The target is shikimate kinase from Enterococcus.

Target sequence: MQIVLVGFMGSGKTTIGSLLSKELNQLFIDTDETITNRINMSVNEYFTLYGEPKFRQLETTVLAELTENKGVLSTGGGIVTNEANRSILKQLPHVVYLKTAPDEFIRRLEADKTNVRPLFLSRKTDEMIALFQERESFYHEVASHIVETTNKTPEAIVLEIMKEVGVE

Starting minibinder: SLYLFNPGMTSYELEQQFMALLDRFEALRDELKEMLASGEASEEEIEAVEEEMLEVLNVMERMIRIYF

Predicted starting complex, target first:
Amino acid sequence: MQIVLVGFMGSGKTTIGSLLSKELNQLFIDTDETITNRINMSVNEYFTLYGEPKFRQLETTVLAELTENKGVLSTGGGIVTNEANRSILKQLPHVVYLKTAPDEFIRRLEADKTNVRPLFLSRKTDEMIALFQERESFYHEVASHIVETTNKTPEAIVLEIMKEVGVE
Amino acid sequence: SLYLFNPGMTSYELEQQFMALLDRFEALRDELKEMLASGEASEEEIEAVEEEMLEVLNVMERMIRIYF
Repeated sequence: MQIVLVGFMGSGKTTIGSLLSKELNQLFIDTDETITNRINMSVNEYFTLYGEPKFRQLETTVLAELTENKGVLSTGGGIVTNEANRSILKQLPHVVYLKTAPDEFIRRLEADKTNVRPLFLSRKTDEMIALFQERESFYHEVASHIVETTNKTPEAIVLEIMKEVGVE
Repeated sequence: SLYLFNPGMTSYELEQQFMALLDRFEALRDELKEMLASGEASEEEIEAVEEEMLEVLNVMERMIRIYF
């Protein structure tokens, strides 16, 4: 069984993926951990030294390699921003979007929109909201299953995923 | 810089840092509103708060690009 988890950081991909892999007796692999081991530095350090385009190329290489295997794969939250990665993911039978409710981030950032002083802060918050919205549209594009995570225990989410992918 | 994230932080630690930055941003926004309403703050004091608000947002944006 191959299952790939996508979603924002904080959606529980690592926790859910680890539990799911134990329930399925399958390996658990994380794309960011694989990259970090390969480059022998943090993702942040690599990003700073070599830039985002180089990181996204490495990410595509690692994704293509890891999706050849059985098991549970947790992906970095930004993996969907690259079209090549989306093409790989769309070919897979079980891509589960762990959908958190990021409405709290957006609501808290948007609470500023009745105050336009200074304009550069309003512009920055709008840009960040647009980043979240674009990222969310990409998760929807690649996912074959969507599992809402809000107010659910990790165990309940794992059972829901197993049901969605046809394992009981 | 005023706000840093460490290499090697877990997903949980990164999320907690991000939520702390959001909390800080809201606190600064409330402080700015009070300063403007009172009319007692200098322009330098107002600009310092606005600059810290921008720095908080820039760190959050970088975290989104790298980790989210």

All structures and binding effects described here came from computation rather than experiment.

## Variant 1: I64F

I64F, in the binder's second helix, was predicted to boost binding. Ile64 had rested against the target's Leu131 and Phe132. Phe64 kept both and also reached Phe8 and Arg135, suggesting that this largely hydrophobic patch had room for a broad aromatic ring. Nearby, binder Tyr67 gained a hydrogen bond to target Asn44, although a few packing contacts faded elsewhere. This variant became the incumbent.

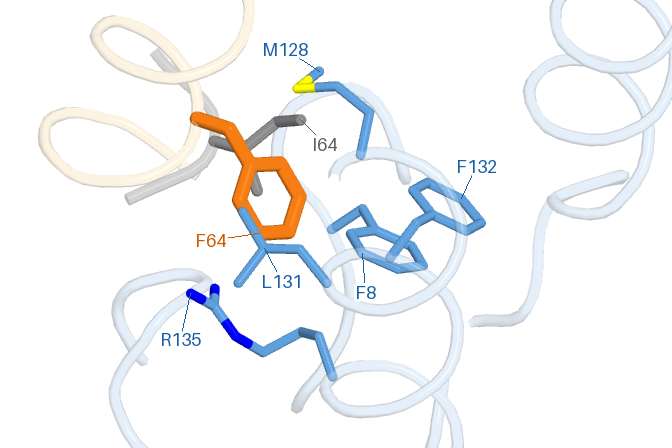
I64F beside target Phe8, Leu131, Phe132 and Arg135, with the old side chain gray, the new one orange and target residues blue. Dashes in these pictures mark polar contacts in a single prediction; a bond that most other predictions lack is treated as absent in the text.

## Variant 2: R29Y, E50P, F64Y

Together, R29Y, E50P and F64Y were predicted to diminish binding sharply. In the first helix, binder Arg29 had hydrogen-bonded to the backbone of target Arg108, Leu109 and Ala111, whereas Tyr29 lay along Asp112 and Asn115 to Arg117 without those bonds. In the second helix, Pro50 kept target Pro118 and traded Leu121 for Phe120, while Tyr64 retained the neighbors of Phe64.

Lost hydrogen bonds, a proline in a helix and a hydroxyl in an oily patch were all plausible costs, but they could not be separated. The incumbent stayed.

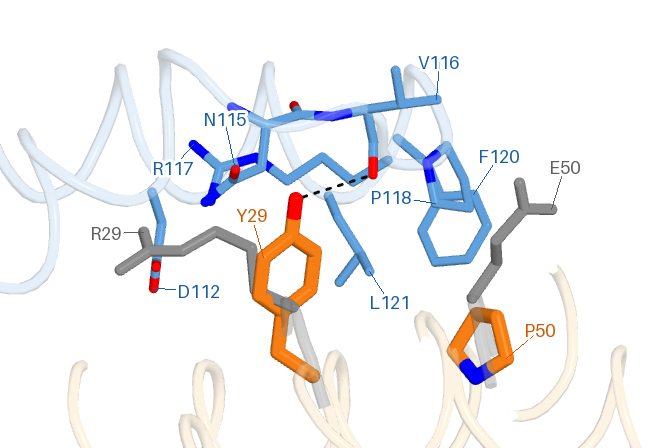
R29Y and E50P with target Asp112, Asn115, Arg117, Pro118, Phe120 and Leu121.

## Variant 3: L57G

The L57G variant was expected to be a much weaker binder and was dropped. Leu57, midway along the binder's second helix, had leaned on target Lys124, which glycine only grazed. Removing the side chain probably left a gap at the interface, and glycine also tends to destabilize helices.

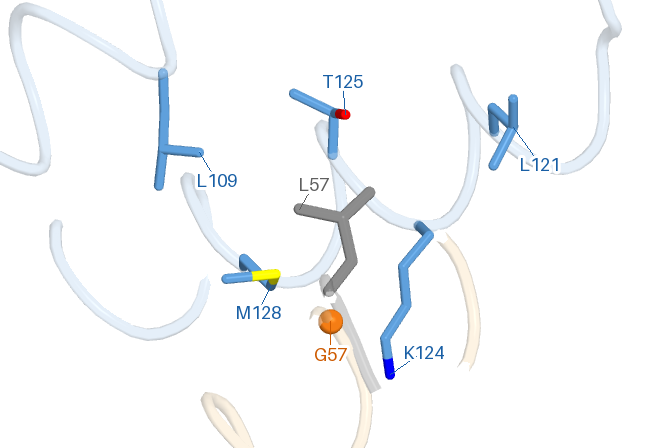
L57G with target Leu109, Leu121, Lys124, Thr125 and Met128.

## Variant 4: S11D, E50Y, L57Y

A large drop in binding was predicted for S11D, E50Y and L57Y combined. Asp11, in the binder's first helix, pressed against target Met9, which serine had only brushed. Tyr50 exchanged target Pro118 for Phe120 and kept Leu121. Tyr57 kept target Lys124, added Met128 and hydrogen-bonded to Glu127.

Despite these additions, binder Phe25 lost target Leu109, and binder Arg29 gave up some backbone hydrogen bonds while gaining a salt bridge to target Asp112. The bulky tyrosines may have shifted the fit, though no single mutation could be blamed. None was kept.

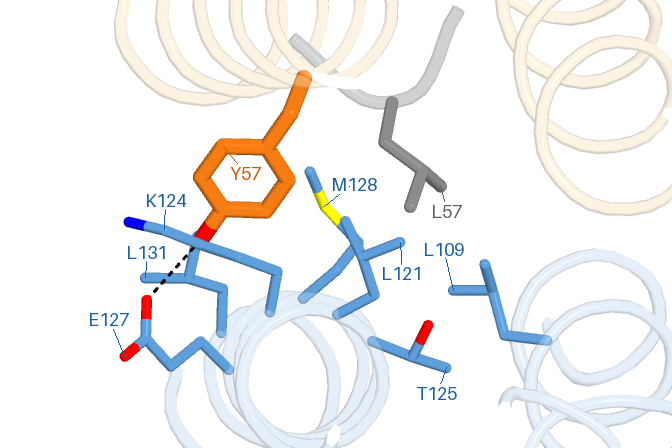
L57Y among target Leu121, Lys124, Thr125, Glu127 and Met128.

## Variant 5: E61P

E61P was predicted to diminish binding, so the incumbent held. Binder Glu61 had lain against target Lys124 and Met128 and formed a salt bridge with the lysine. Proline retained only Met128. Besides removing the charge pair, it probably strained the second helix, since it lacks the backbone NH needed for helical hydrogen bonding.

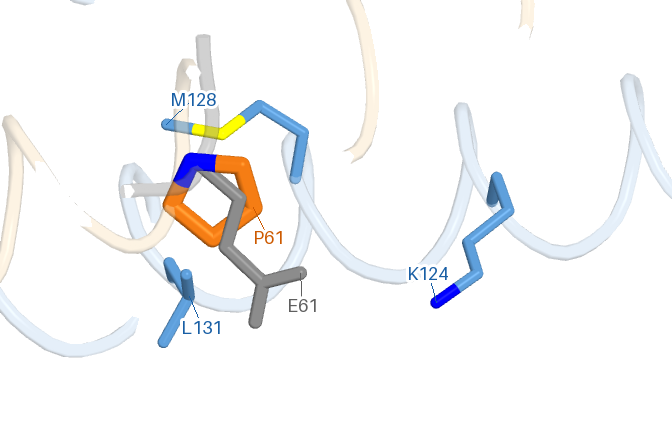
E61P with target Lys124, Met128 and Leu131.

## Variant 6: P7L

With P7L, predicted binding was essentially unchanged. Pro7, in the binder's N-terminal loop, had only skimmed target Asn44 and Glu45, and leucine found no lasting partner. There was apparently little to lose here, and the mutation was not adopted.

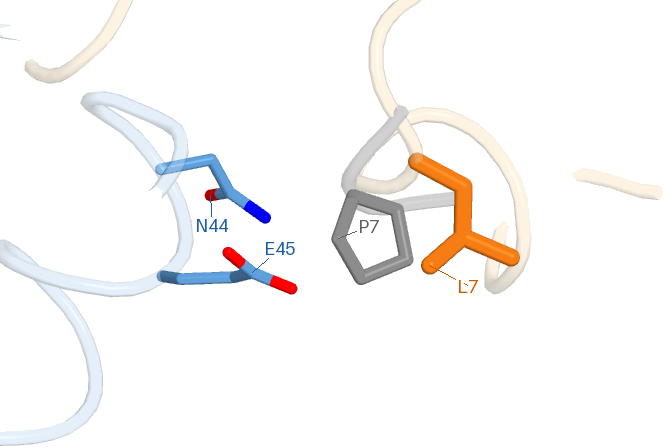
P7L near target Asn44 and Glu45.

## Variant 7: F5L, L22N, Y67W

The variant carrying F5L, L22N and Y67W was expected to be a weaker binder. Binder loop residue 5 grazed target Asn44 both before and after. In the first helix, Leu22 had nestled against target Phe105, Arg108 and Leu109, but the polar Asn22 held only Phe105. At the end of the second helix, Trp67 stayed against target Met9 and Asn44 without tyrosine's hydrogen bond to Asn44. Either loss could have mattered, and the set was discarded.

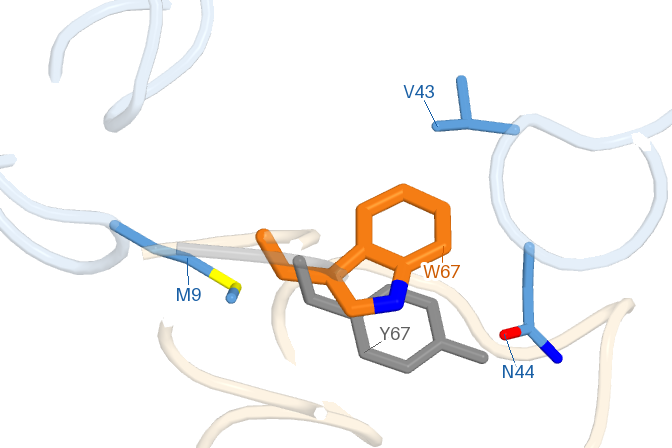
Y67W with target Met9, Val43 and Asn44.

## Variant 8: F68L

F68L, at the binder's C-terminus, was predicted to boost binding and gave a new incumbent. Like phenylalanine, Leu68 touched target Met9 and hydrogen-bonded through its backbone to Arg135, although a backbone bond to Gly78 was absent in this model.

The gains lay elsewhere: binder Phe18 met target Met9 as binder Leu14 left it, binder Leu54 met target Leu121, and binder Met60 met target Met128. A smaller terminal side chain may have let the helices settle more closely, but the local contacts alone did not explain the improvement.

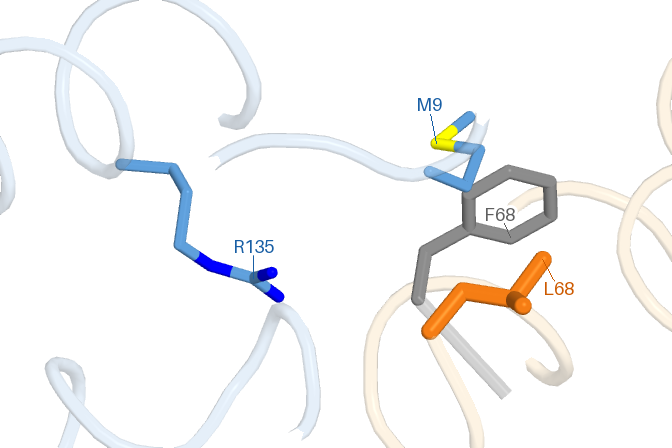
F68L with target Met9 and Arg135.

## Variant 9: M19V

M19V made no appreciable difference to predicted binding and was not carried forward. Met19, in the binder's first helix, had reached target Phe105, while the shorter valine merely brushed Arg108. The methionine's contact seemed dispensable, perhaps because binder Phe18 and Leu22 also covered that ring.

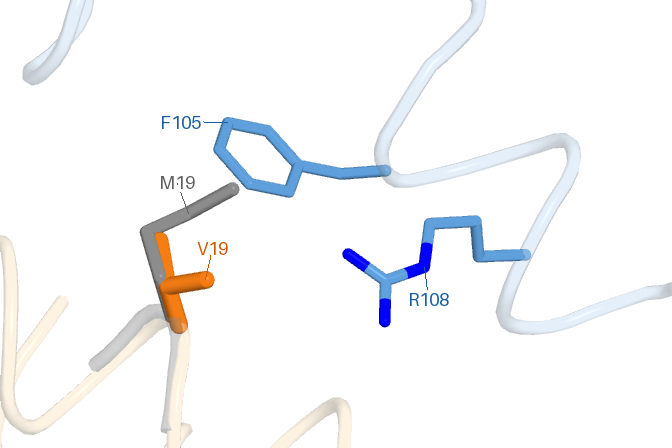
M19V with target Phe105 and Arg108.

## Variant 10: P7Y

The P7Y variant was expected to bind about as well as the incumbent, which stayed. Binder Pro7 had been in faint contact with target Ser42, and tyrosine lay against Glu45. As with leucine, a larger side chain on this loop brought no evident benefit, even though this one found a partner.

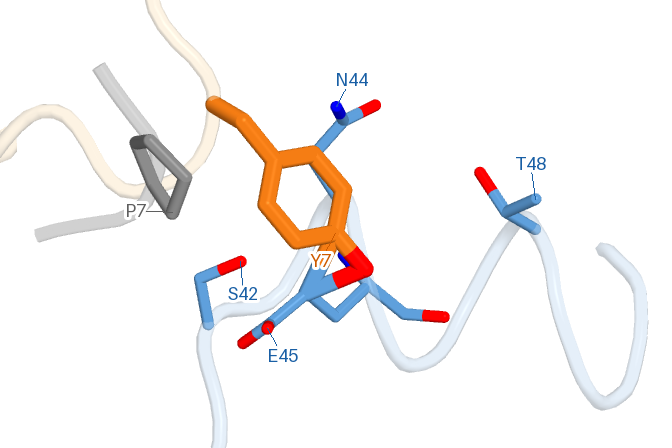
P7Y with target Ser42, Asn44, Glu45 and Thr48.

## Variant 11: L57N

L57N was predicted to diminish binding greatly and was rejected. In the incumbent, binder Leu57 touched target Lys124 and Met128. Asparagine kept only Lys124, and neighboring binder Asn58 lost its hydrogen bond to that lysine. A new salt bridge from binder Glu43 to target Arg117 did not compensate. Asparagine is not much smaller than leucine, so the result suggested that this spot needed hydrophobic character as well as bulk.

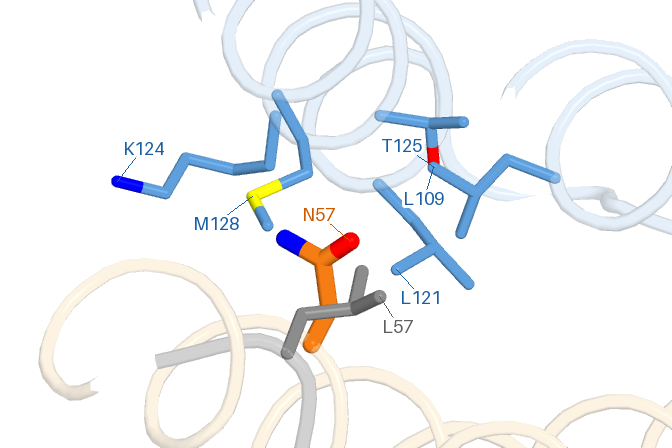
L57N with target Leu109, Leu121, Lys124, Thr125 and Met128.

## Variant 12: R29N, E50L, R65V

Predicted binding stayed about level with R29N, E50L and R65V. Binder Asn29 replaced arginine's bonds to the backbone of target Arg108 and Leu109 with bonds to Asn115 and Arg117. Leu50 kept target Pro118 but lost Leu121. Late in the second helix, Val65 only skirted target Glu52, Arg56 and Leu131, where Arg65 had made a backbone hydrogen bond to Arg56 and rested on Leu131.

These positions may have been tolerant, or gains may have offset losses. The incumbent was retained.

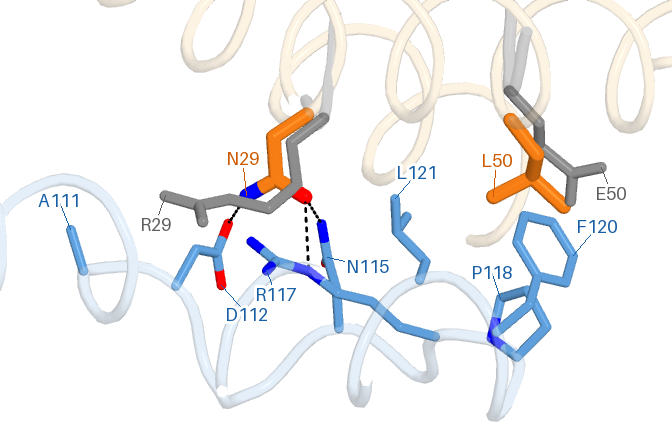
R29N and E50L with target Asp112, Asn115, Arg117, Pro118 and Leu121.

## Variant 13: F25Y, E50S, M53E

Combining F25Y, E50S and M53E gave a variant expected to be a stronger binder. Tyr25, in the binder's first helix, preserved phenylalanine's contact with target Leu109, hydrogen-bonded to its backbone and reached Thr125. In the second helix, Glu53 stayed against target Leu121, as methionine had, and added a salt bridge to Arg117. Ser50 largely withdrew from target Pro118 and Leu121.

Tyr25 and Glu53 each added a polar bond while keeping an existing nonpolar contact, a plausible source of the gain, though neither was tested alone. All three mutations entered the incumbent.

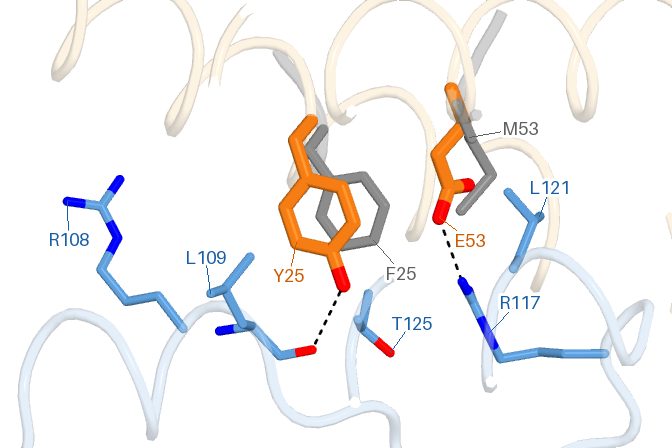
F25Y and M53E with target Leu109, Arg117, Leu121 and Thr125.

## Variant 14: D23H

D23H left predicted binding much as it was and was not kept. Asp23, in the binder's first helix, had formed a salt bridge with target Arg108, which histidine hardly reached. That pair may have been worth little with binder Glu26 also placed to engage the arginine. New backbone hydrogen bonds from binder Asn6 and Pro7 to target Asn44 could also have offset the loss.

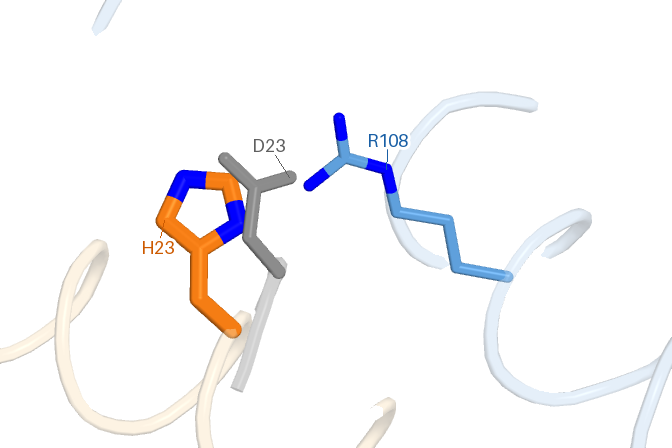
D23H beside target Arg108.

## Variant 15: R29H, E53M, L57I

Weaker binding was expected from R29H, E53M and L57I together. Binder His29 gave up the bond to the backbone of target Arg108, instead bonding to Asp112 and touching Asn115 and Arg117. Met53 kept target Leu121 but lost the Arg117 salt bridge. Ile57 matched leucine's contacts with target Lys124, Thr125 and Met128, though its branched shape is less suited to a helix.

The result was consistent with a useful role for Glu53, without isolating it. The incumbent remained.

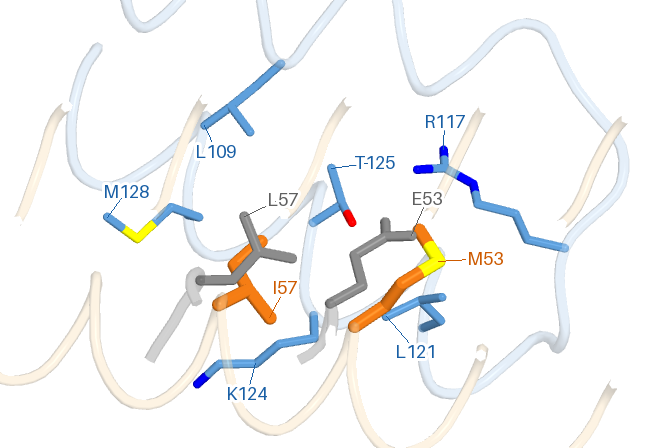
L57I and E53M with target Arg117, Leu121, Lys124, Thr125 and Met128.

## Variant 16: M19I

No real change in binding was predicted for M19I, and methionine stayed. Binder Ile19 lost the contact with target Phe105 and made no other steady one. This echoed the valine variant and again suggested that position 19 contributed little.

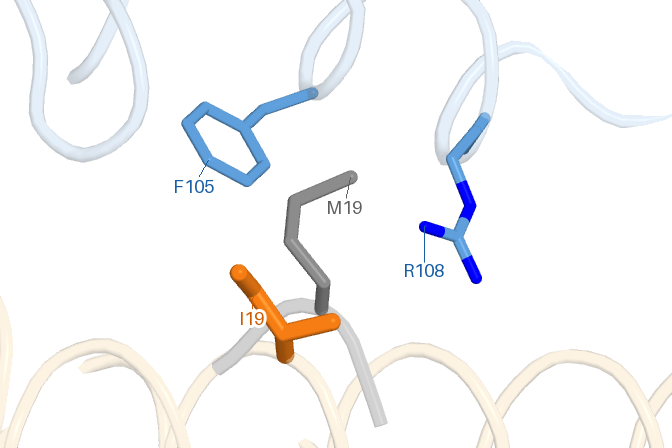
M19I near target Phe105 and Arg108.

## Variant 17: L4H

L4H was predicted to be neutral for binding and was not adopted. Neither leucine nor histidine at this position in the binder's N-terminal loop touched the target consistently, which probably explained why the change in polarity did not matter.

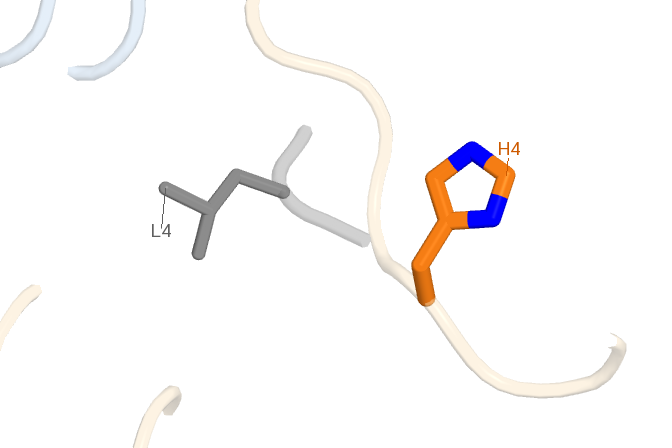
L4H, with the old binder laid onto the new pose and no target residue close enough to draw.

## Variant 18: F18Y

F18Y was predicted to diminish binding and was set aside. Phe18, in the binder's first helix, had sat among target Met9, Phe105 and Phe132. Tyrosine kept only Met9, and binder Leu22 also lost target Phe105. The hydroxyl, which found no hydrogen-bond partner on the target, probably fitted poorly in this hydrophobic cluster.

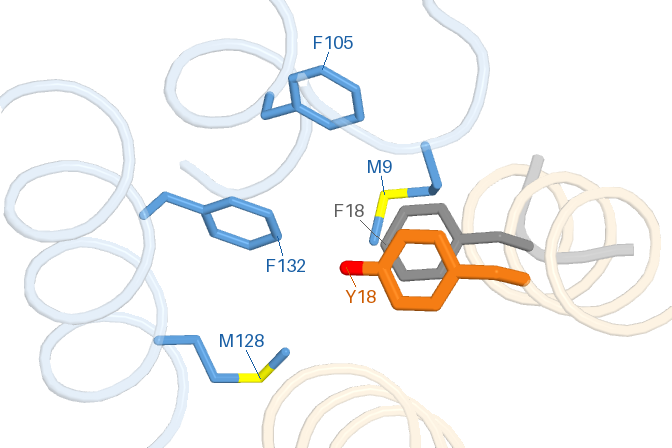
F18Y with target Met9, Phe105, Met128 and Phe132.

## The final design

The best design was variant 13, which carried F25Y, E50S, M53E, I64F and F68L. It was expected to be a much stronger binder than the starting design, and its interface was modelled with confidence.

Final sequence: SLYLFNPGMTSYELEQQFMALLDRYEALRDELKEMLASGEASEEEIEAVSEEELEVLNVMERMFRIYL

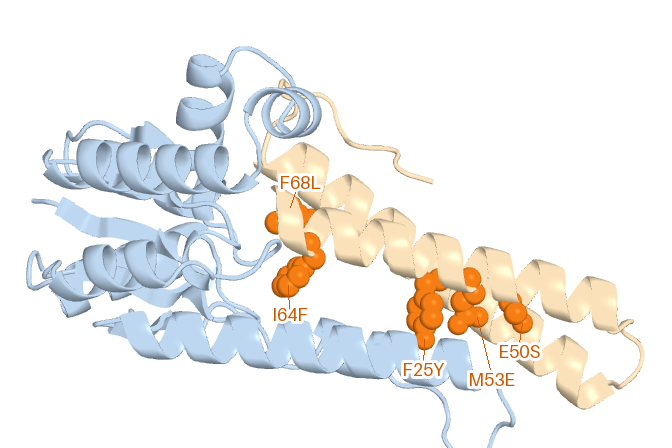
The whole final complex, with the target pale blue, the binder pale orange and side chains that differ from the start as orange spheres.

## What the predictions favored

The predictions favored a hydrophobic center spread over both binder helices. That meant Phe18 against target Met9, Phe105 and Phe132, Leu57 against Lys124, Thr125 and Met128, and Phe64 in the patch around Phe8, Leu131 and Phe132. Leucine was preferred to phenylalanine at binder position 68, beside target Met9. Binder Leu22, against target Phe105, also looked worth keeping, though it was never changed alone.

Around that center, the favored side chains combined packing with a polar bond: binder Glu61 with target Lys124 and, on evidence from combined mutations, binder Tyr25 with the backbone of target Leu109 and binder Glu53 with target Arg117. Binder positions 4, 7, 19 and 23 tolerated the substitutions tried but offered no predicted gain.

The clearest things to avoid were glycine or asparagine at binder position 57, proline at 61 and tyrosine at 18. A hydroxyl appeared welcome where it had a partner, as at position 25, and unwelcome among the target's hydrophobic side chains.